Our target is a DUF3173 domain-containing protein from Bacillota: MIKTVTKDDLIELGFSPGTARKIIHTGKVLLVNRGFAIYNNKRIGTIPATIAEELLGIELQKEA

Our starting binder is a nanobody: QVQLVETGGGLVQPGGSLRLSCTASGFTFSDYAMRWVRQAPGKGLEWLSGISKSGSLRTYADSVKGRFTISRDNAKNTLYLQMNSLQPDDTAVYFCAAGKKGDQDGTNLLAGMDYWGQGTQVTVSS

Co-folded model of the target and the binder:
Amino acid sequence: MIKTVTKDDLIELGFSPGTARKIIHTGKVLLVNRGFAIYNNKRIGTIPATIAEELLGIELQKEA
Amino acid sequence: QVQLVETGGGLVQPGGSLRLSCTASGFTFSDYAMRWVRQAPGKGLEWLSGISKSGSLRTYADSVKGRFTISRDNAKNTLYLQMNSLQPDDTAVYFCAAGKKGDQDGTNLLAGMDYWGQGTQVTVSS
Repeated sequence: MIKTVTKDDLIELGFSPGTARKIIHTGKVLLVNRGFAIYNNKRIGTIPATIAEELLGIELQKEA
Repeated sequence: QVQLVETGGGLVQPGGSLRLSCTASGFTFSDYAMRWVRQAPGKGLEWLSGISKSGSLRTYADSVKGRFTISRDNAKNTLYLQMNSLQPDDTAVYFCAAGKKGDQDGTNLLAGMDYWGQGTQVTVSS
């Protein structure tokens, strides 16, 4: 199971809703640019945890 | 009145361990994301670790991953930092901080903190 990160996860970590939306959007754009066109779907509100780690320069641990 | 009180600091030998506690009062602890931050002598603030309201999501700076573990007990209004394999470079004042609302763009993990503790001194020396 791929661990994913939502806007709400980021808000629970203390990011503002606006910043949380930007992180998710940036991650989706990154994934589209890497050939994962499904992330063009506006209804997808998650990114893989590894993408969030990459964007933020951190290690992230999430319970399943 | 809102209060965050860090305890558990002290002097430890290189390779040693310490467990810091941060006890909260005056606000609903479980509504707040919590973070650990340190300030070494002559340096600025360094974000170390964060934890979500429920404790299910935890983050670490590269400098401490694998050595430090953040946790919380919402029933006790207490935040913890287990620090293992301590080295002289870990010498600093350690602060806990609470924030409901993150801050601006990017990775400014030090912003958006509503409340800060007074800090506890950790000294790693042979």

Everything here is computed rather than measured, both the structures and the effects on binding. Numbering runs sequentially along each chain, with no antibody scheme.

Let's look at the site. On the target, a helix carrying acidic D9 and E12 and hydrophobic I11 and L13 leads into a loop of G14, F15 and S16. Nearby lie L56, I58 and a strand from E59 to K62. The binder's CDR2 and adjoining framework pair with that strand through backbone hydrogen bonds, CDR1 meets target L13, and CDR3 covers the loop. Each candidate is made from the best binder so far, which I'll call the parent sequence.

## S54R and L57K

With S54R and L57K in CDR2, the predicted interaction loses a great deal of strength against the parent sequence. Binder L57 rests against target D9, L13 and K62, while S54 only grazes target E12. The candidate cannot be placed reliably. I suspect a charge is unwelcome beside target L13, but either edit could be responsible.

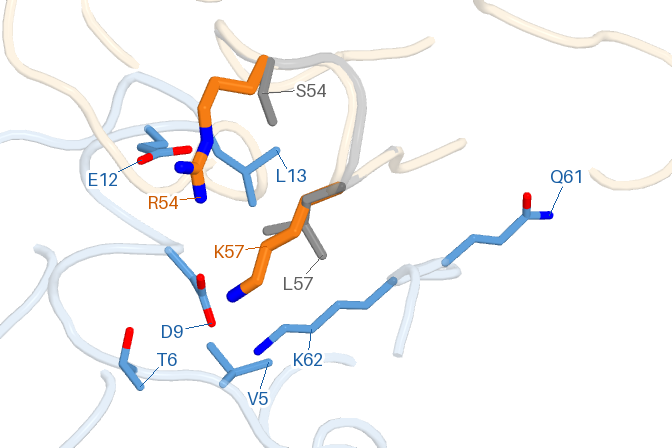
L57K and S54R laid onto the parent's pose, with old side chains gray, new ones orange, and target residues including D9, E12, L13 and K62 blue. The close-ups each come from a single predicted structure, whose polar contacts are dashed; the text counts only contacts that most of the models share.

## R35T

The predicted binding verdict on R35T, in CDR1: much worse. The parent's arginine donates a hydrogen bond to the backbone of target L13. We have no dependable structure for this candidate, but threonine is probably too short to reach.

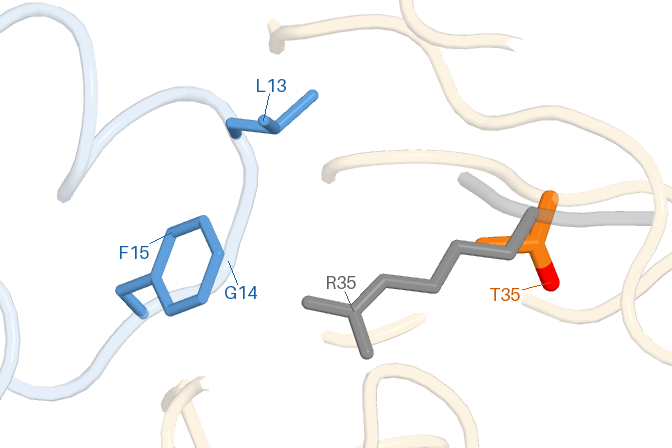
R35T beside target L13, G14 and F15.

## R35S and G99L

Given R35S in CDR1 and G99L in CDR3, predicted binding drops. Binder G99 has no stable contact to lose, and the candidate's placement is uncertain. Serine, like threonine, presumably cannot replace arginine's bond to target L13, though the added leucine may matter too.

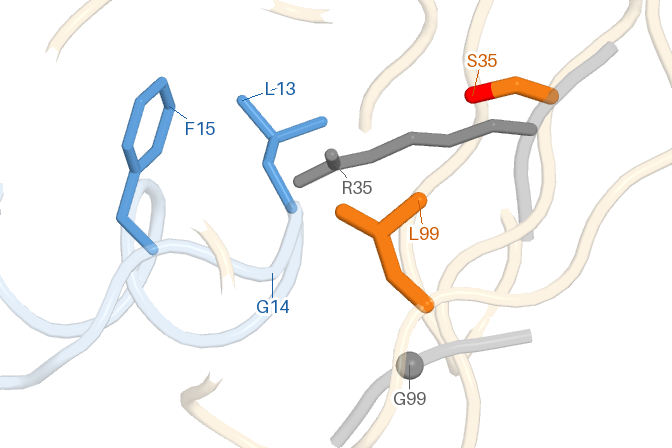
R35S and G99L with target L13, G14 and F15.

## S52N and R58T

Against the target, the candidate with S52N and R58T in CDR2 is predicted to perform far worse than the parent sequence. Binder S52 sits against target E12, and R58 pairs its backbone with target Q61. Asparagine might crowd a snug position, but without a trustworthy pose, that remains a guess.

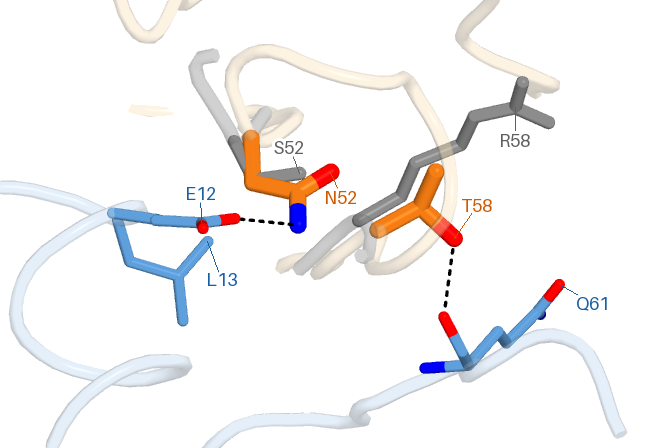
S52N and R58T near target E12, L13 and Q61.

## I51H and T59W

Here's my read on I51H and T59W, both in CDR2: a predicted loss in affinity. Binder I51 only brushes target L13, whereas T59 nestles among target L13, I58 and L60. No clear binding mode emerges. Tryptophan may be too large for that hydrophobic patch, or histidine may disturb the nanobody's own packing.

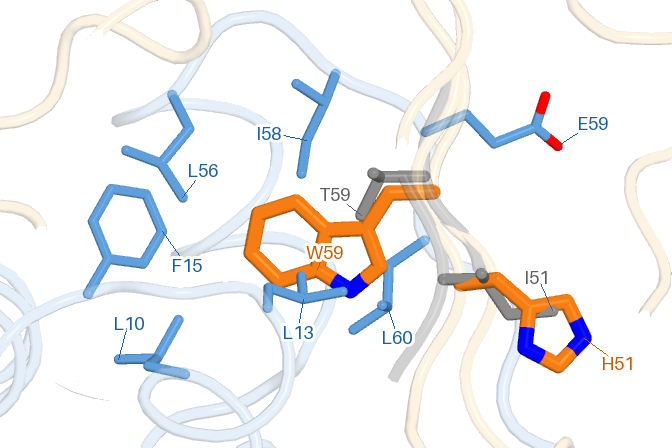
I51H and T59W with target residues including L13, I58 and L60.

## K53R and S56H

The computed outcome of K53R and S56H, in CDR2, is a gain in binding. Both positions keep their backbone bonds, to target E12 and E63 respectively. Binder R53 now also lies against E12 and forms a salt bridge with it. H56 hydrogen-bonds to target D9 and E12 and leans on E12 and K62, although binder L109 loses target F15. Longer hydrogen-bond donors seem to suit this acidic helix face, and we carry both edits forward.

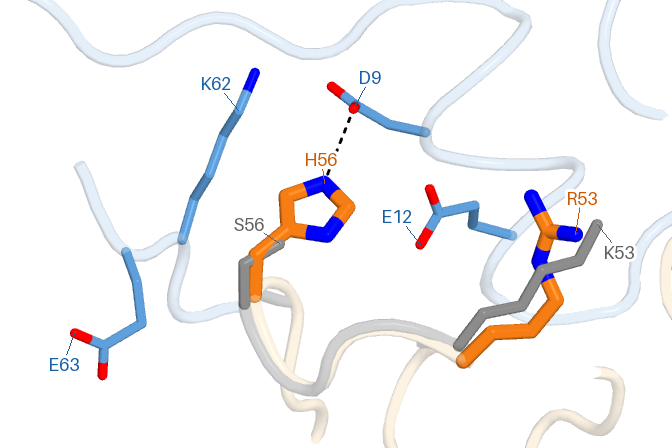
K53R and S56H with target D9, E12, K62 and E63.

## T59I and G106I

With T59I in CDR2 and G106I in CDR3, the modelled interaction gains strength over the parent sequence. I59 meets the same target L13, I58 and L60, now with a wholly nonpolar side chain. I106 trades glycine's backbone bond to target T19 for packing against I23 and L56. Elsewhere, binder L109 regains target F15 and R53 loses its salt bridge. Either edit could explain the gain, and both stay.

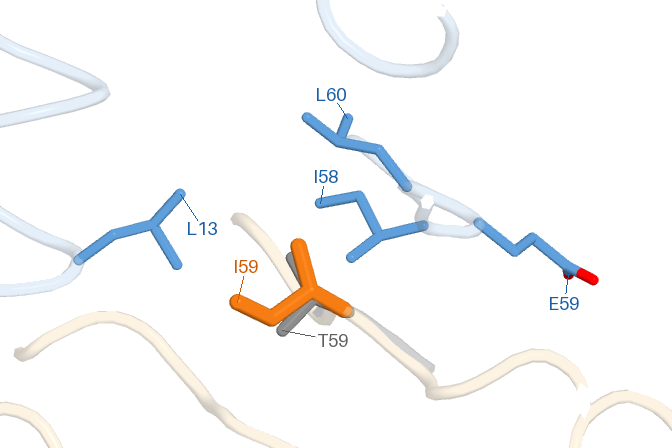
T59I among target L13, I58, E59 and L60.

## I59Y and G102Y

For I59Y in CDR2 and G102Y in CDR3, the predicted verdict is sharply worsened binding. In the parent, I59 fills the hydrophobic patch and G102 shares a backbone bond with target S16. The candidate finds no convincing pose, and an aromatic ring could plausibly crowd either place.

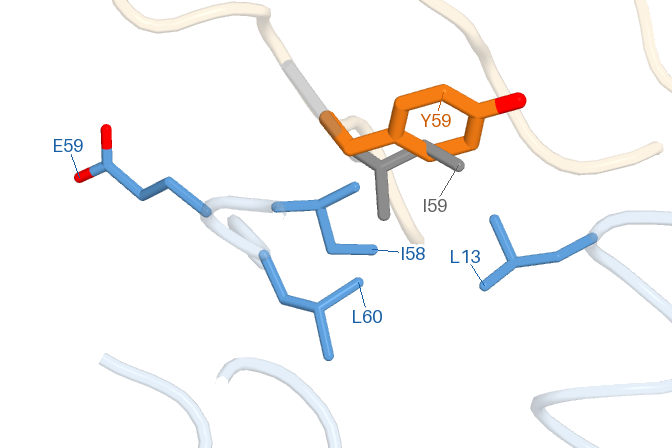
I59Y with target L13, I58, E59 and L60.

## I106G

Given I106G, which restores glycine in CDR3, predicted binding rises, and we have a new parent sequence. Packing against target I23 and L56 gives way to a faint touch on F15 and T19, so the contacts don't explain the gain. Notice, though, that this binder differs from the K53R and S56H candidate only by T59I, which isolates that edit as helpful.

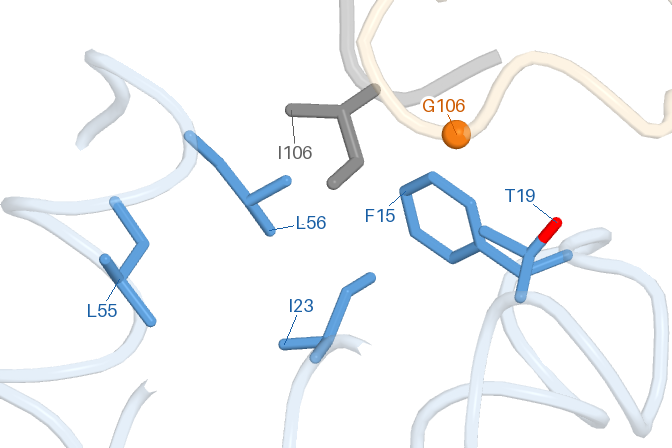
I106G near target F15, T19, I23 and L56.

## H56R and G102Y

The candidate with H56R in CDR2 and G102Y in CDR3 is expected to perform far worse than the parent sequence. R56 keeps the backbone bond to target E63 and rests against it, but histidine's bonds to target D9 and E12 disappear. Y102 reaches target P17, and binder L57 loses target L60. Positive charge alone apparently doesn't secure the acidic pair, though tyrosine may share the blame.

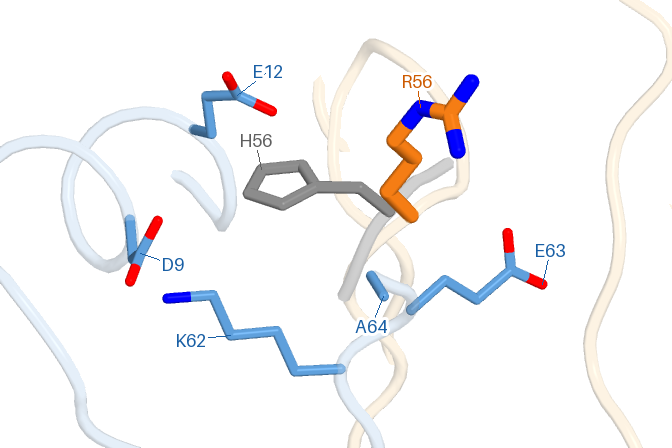
H56R with target D9, E12, K62 and E63.

## S52N and R58T on the current parent

My read on S52N and R58T in this newer background is a large predicted loss in affinity. Binder S52 now contacts both target E12 and L13, and R58 still pairs with target Q61. Again there is no reliable pose, and we cannot separate the edits.

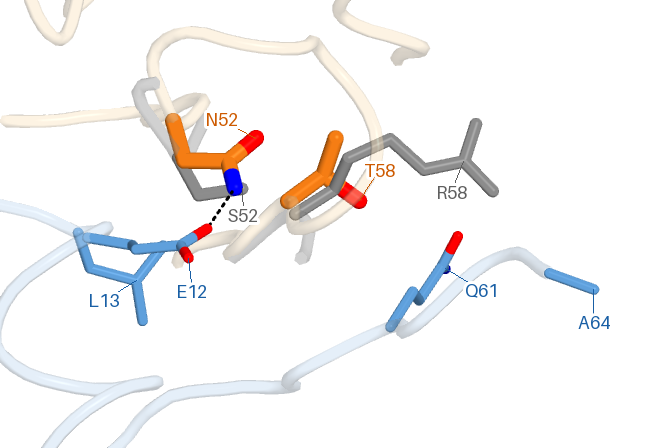
S52N and R58T with target E12, L13, Q61 and A64.

## R58G

The predicted outcome of R58G, in CDR2, is a loss of binding. The backbone bond to target Q61 survives, but neighbouring binder L57 loses target L60 and K62 and picks up I2. Glycine's flexibility may loosen the stretch that pairs with the target's strand.

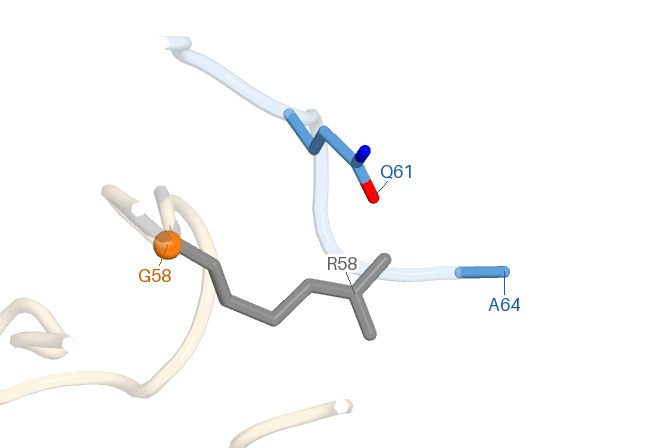
R58G beside target Q61 and A64.

## R35N and I59L

With R35N in CDR1 and I59L in CDR2, the computed interaction is far weaker than the parent's. L59 still touches target L13, I58 and L60, but N35 loses the bond to L13's backbone and finds no lasting replacement. That fits the other edits at binder position 35, although leucine may contribute.

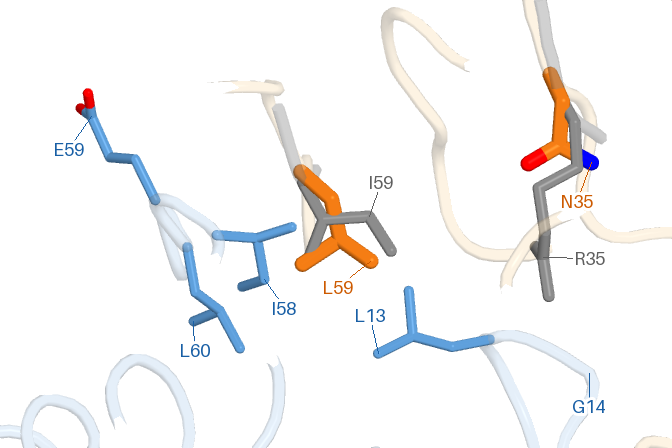
R35N and I59L with target L13, G14, I58 and L60.

## I59L and Q104D

The verdict on I59L in CDR2 with Q104D in CDR3: predicted binding worsens. Where glutamine only skims target T19, D104 hydrogen-bonds to both S16 and T19. However, L59 loses target I58, and binder H56 loses its bond to target D9. Isoleucine's branching may fit the patch better, and aspartate's new bonds may not repay the cost of shedding water.

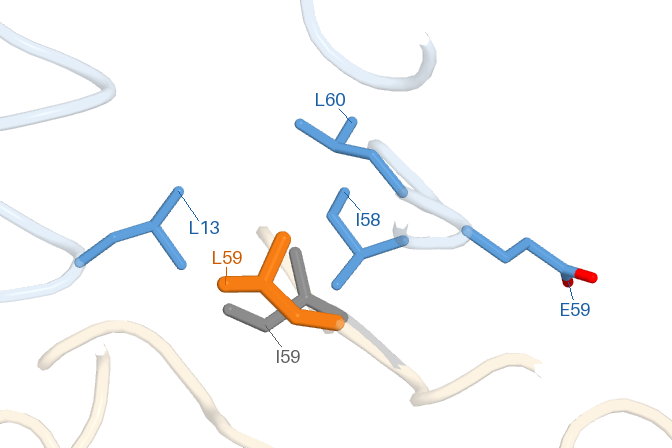
I59L among target L13, I58, E59 and L60.

## A33W and G102W

Given A33W in CDR1 and G102W in CDR3, modelled binding drops. W33 keeps target L13 and adds G14, while W102 spreads over target I11 and G14 through P17. Meanwhile, binder H56 loses its bond to target D9 and its packing against E12, and L57 loses target L60. The big rings may gain their contacts by unseating CDR2.

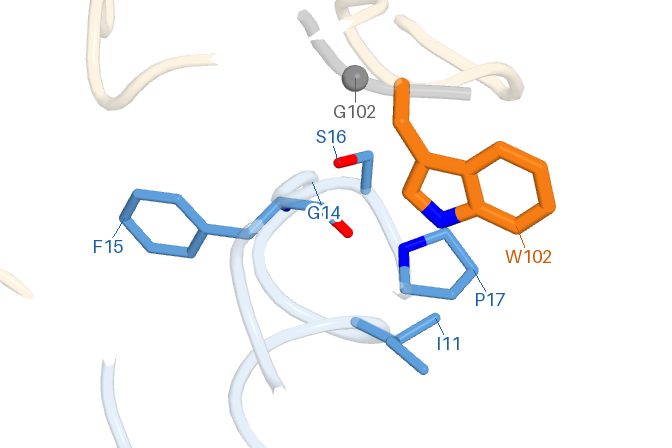
G102W with target I11, G14, F15, S16 and P17.

## S54D and H56S

Against the target, the candidate with S54D and H56S in CDR2 is predicted to do worse than the parent sequence. D54 gives up serine's hydrogen bonding to target E12, and S56 retains only the backbone bond to target E63. Binder K101 gains target E12, while L57 loses target L60. Adding negative charge and removing histidine probably both count against us on this acidic face.

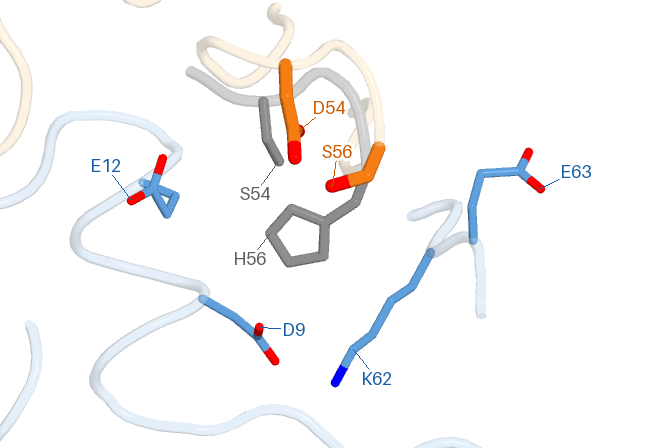
S54D and H56S near target D9, E12, K62 and E63.

## G102L

Here's my read on G102L alone, in CDR3: an expected loss in affinity. Glycine only lightly touches the target's loop, whereas leucine presses on G14 and F15 and makes a backbone bond to G14. Those contacts don't account for the loss. Perhaps CDR3 needs a backbone shape that glycine adopts more easily.

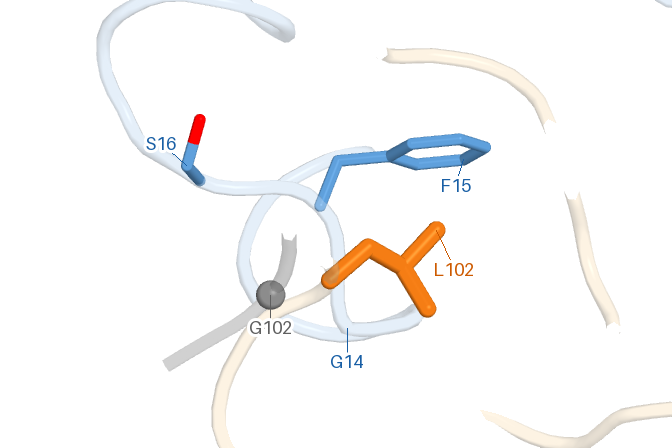
G102L beside target G14, F15 and S16.

## A33L and K101P

The outcome of A33L in CDR1 and K101P in CDR3 is a large predicted gain in binding. L33 offers target L13 a bigger nonpolar partner. P101 settles against target I11, where lysine merely brushes the nearby loop, and binder G102 gains backbone bonds to target I11 and G14. Binder S52 and H56 stop packing against target E12, and H56 loses its bond to D9. Proline may hold CDR3 in a favorable shape, but we can't divide the credit. Both edits carry forward.

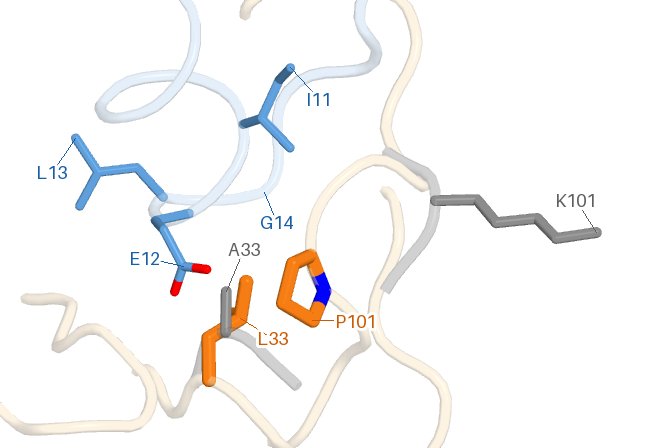
A33L and K101P with target I11, E12, L13 and G14.

## L57T and D103H

With L57T in CDR2 and D103H in CDR3, the predicted interaction loses strength against the parent sequence. H103 preserves the backbone bond to target G14. T57 keeps target L13 and gains L60, but lets go of D9 and K62. The shorter side chain is a plausible cause, though histidine isn't ruled out.

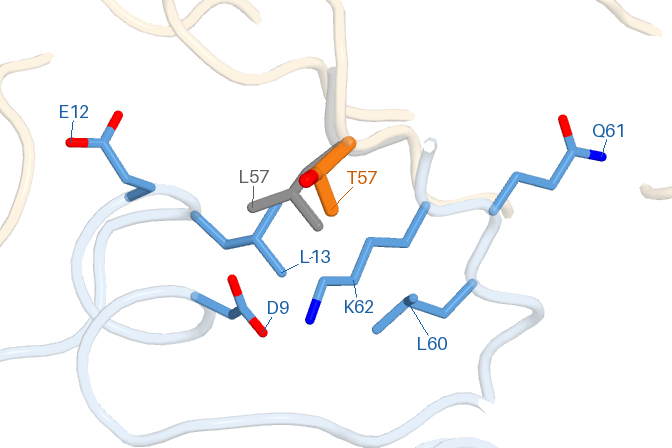
L57T with target D9, L13, L60 and K62 among its neighbours.

## What this target wants

The best design overall carries A33L, K53R, S56H, T59I and K101P: QVQLVETGGGLVQPGGSLRLSCTASGFTFSDYLMRWVRQAPGKGLEWLSGISRSGHLRIYADSVKGRFTISRDNAKNTLYLQMNSLQPDDTAVYFCAAGKPGDQDGTNLLAGMDYWGQGTQVTVSS

Its modelled interface is confident, and it is predicted to bind far better than the start.

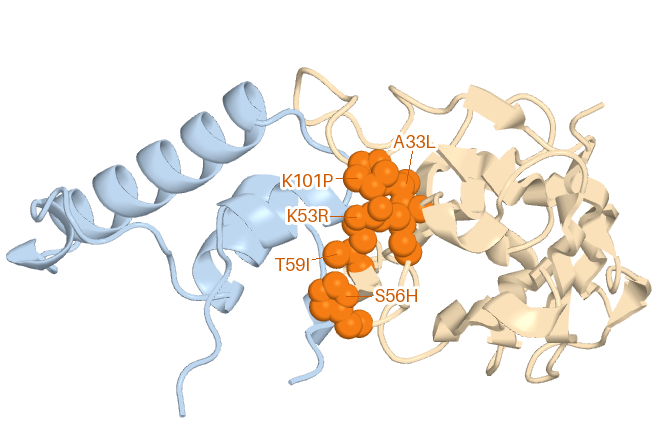
The whole final complex, with the target pale blue, the binder pale orange, and side chains that differ from the start as orange spheres.

The predictions favor medium-sized aliphatic side chains around target L13: binder L33, L57 and I59, with I59 also meeting target I58 and L60. They favor a long arginine at binder position 35 to reach L13's backbone. Toward the target's acidic helix face, they prefer binder R53 and H56 together, with serine kept at 52 and 54.

Backbone pairing carries much of the rest. Binder H56, R58 and Y60 run along target E63, Q61 and E59, and R58 adds a salt bridge to E63. In CDR3, proline at 101 followed by glycine at 102 goes with backbone bonding to target I11 and G14.

The binder changes to avoid, on these predictions, are short side chains at 35, glycine at 58 and bulk at 102. Paired edits also argue, less directly, against aromatics at 59, polar residues at 57 and an acid at 54. And extra contacts alone are a poor guide: several candidates add them and are still predicted to bind less well.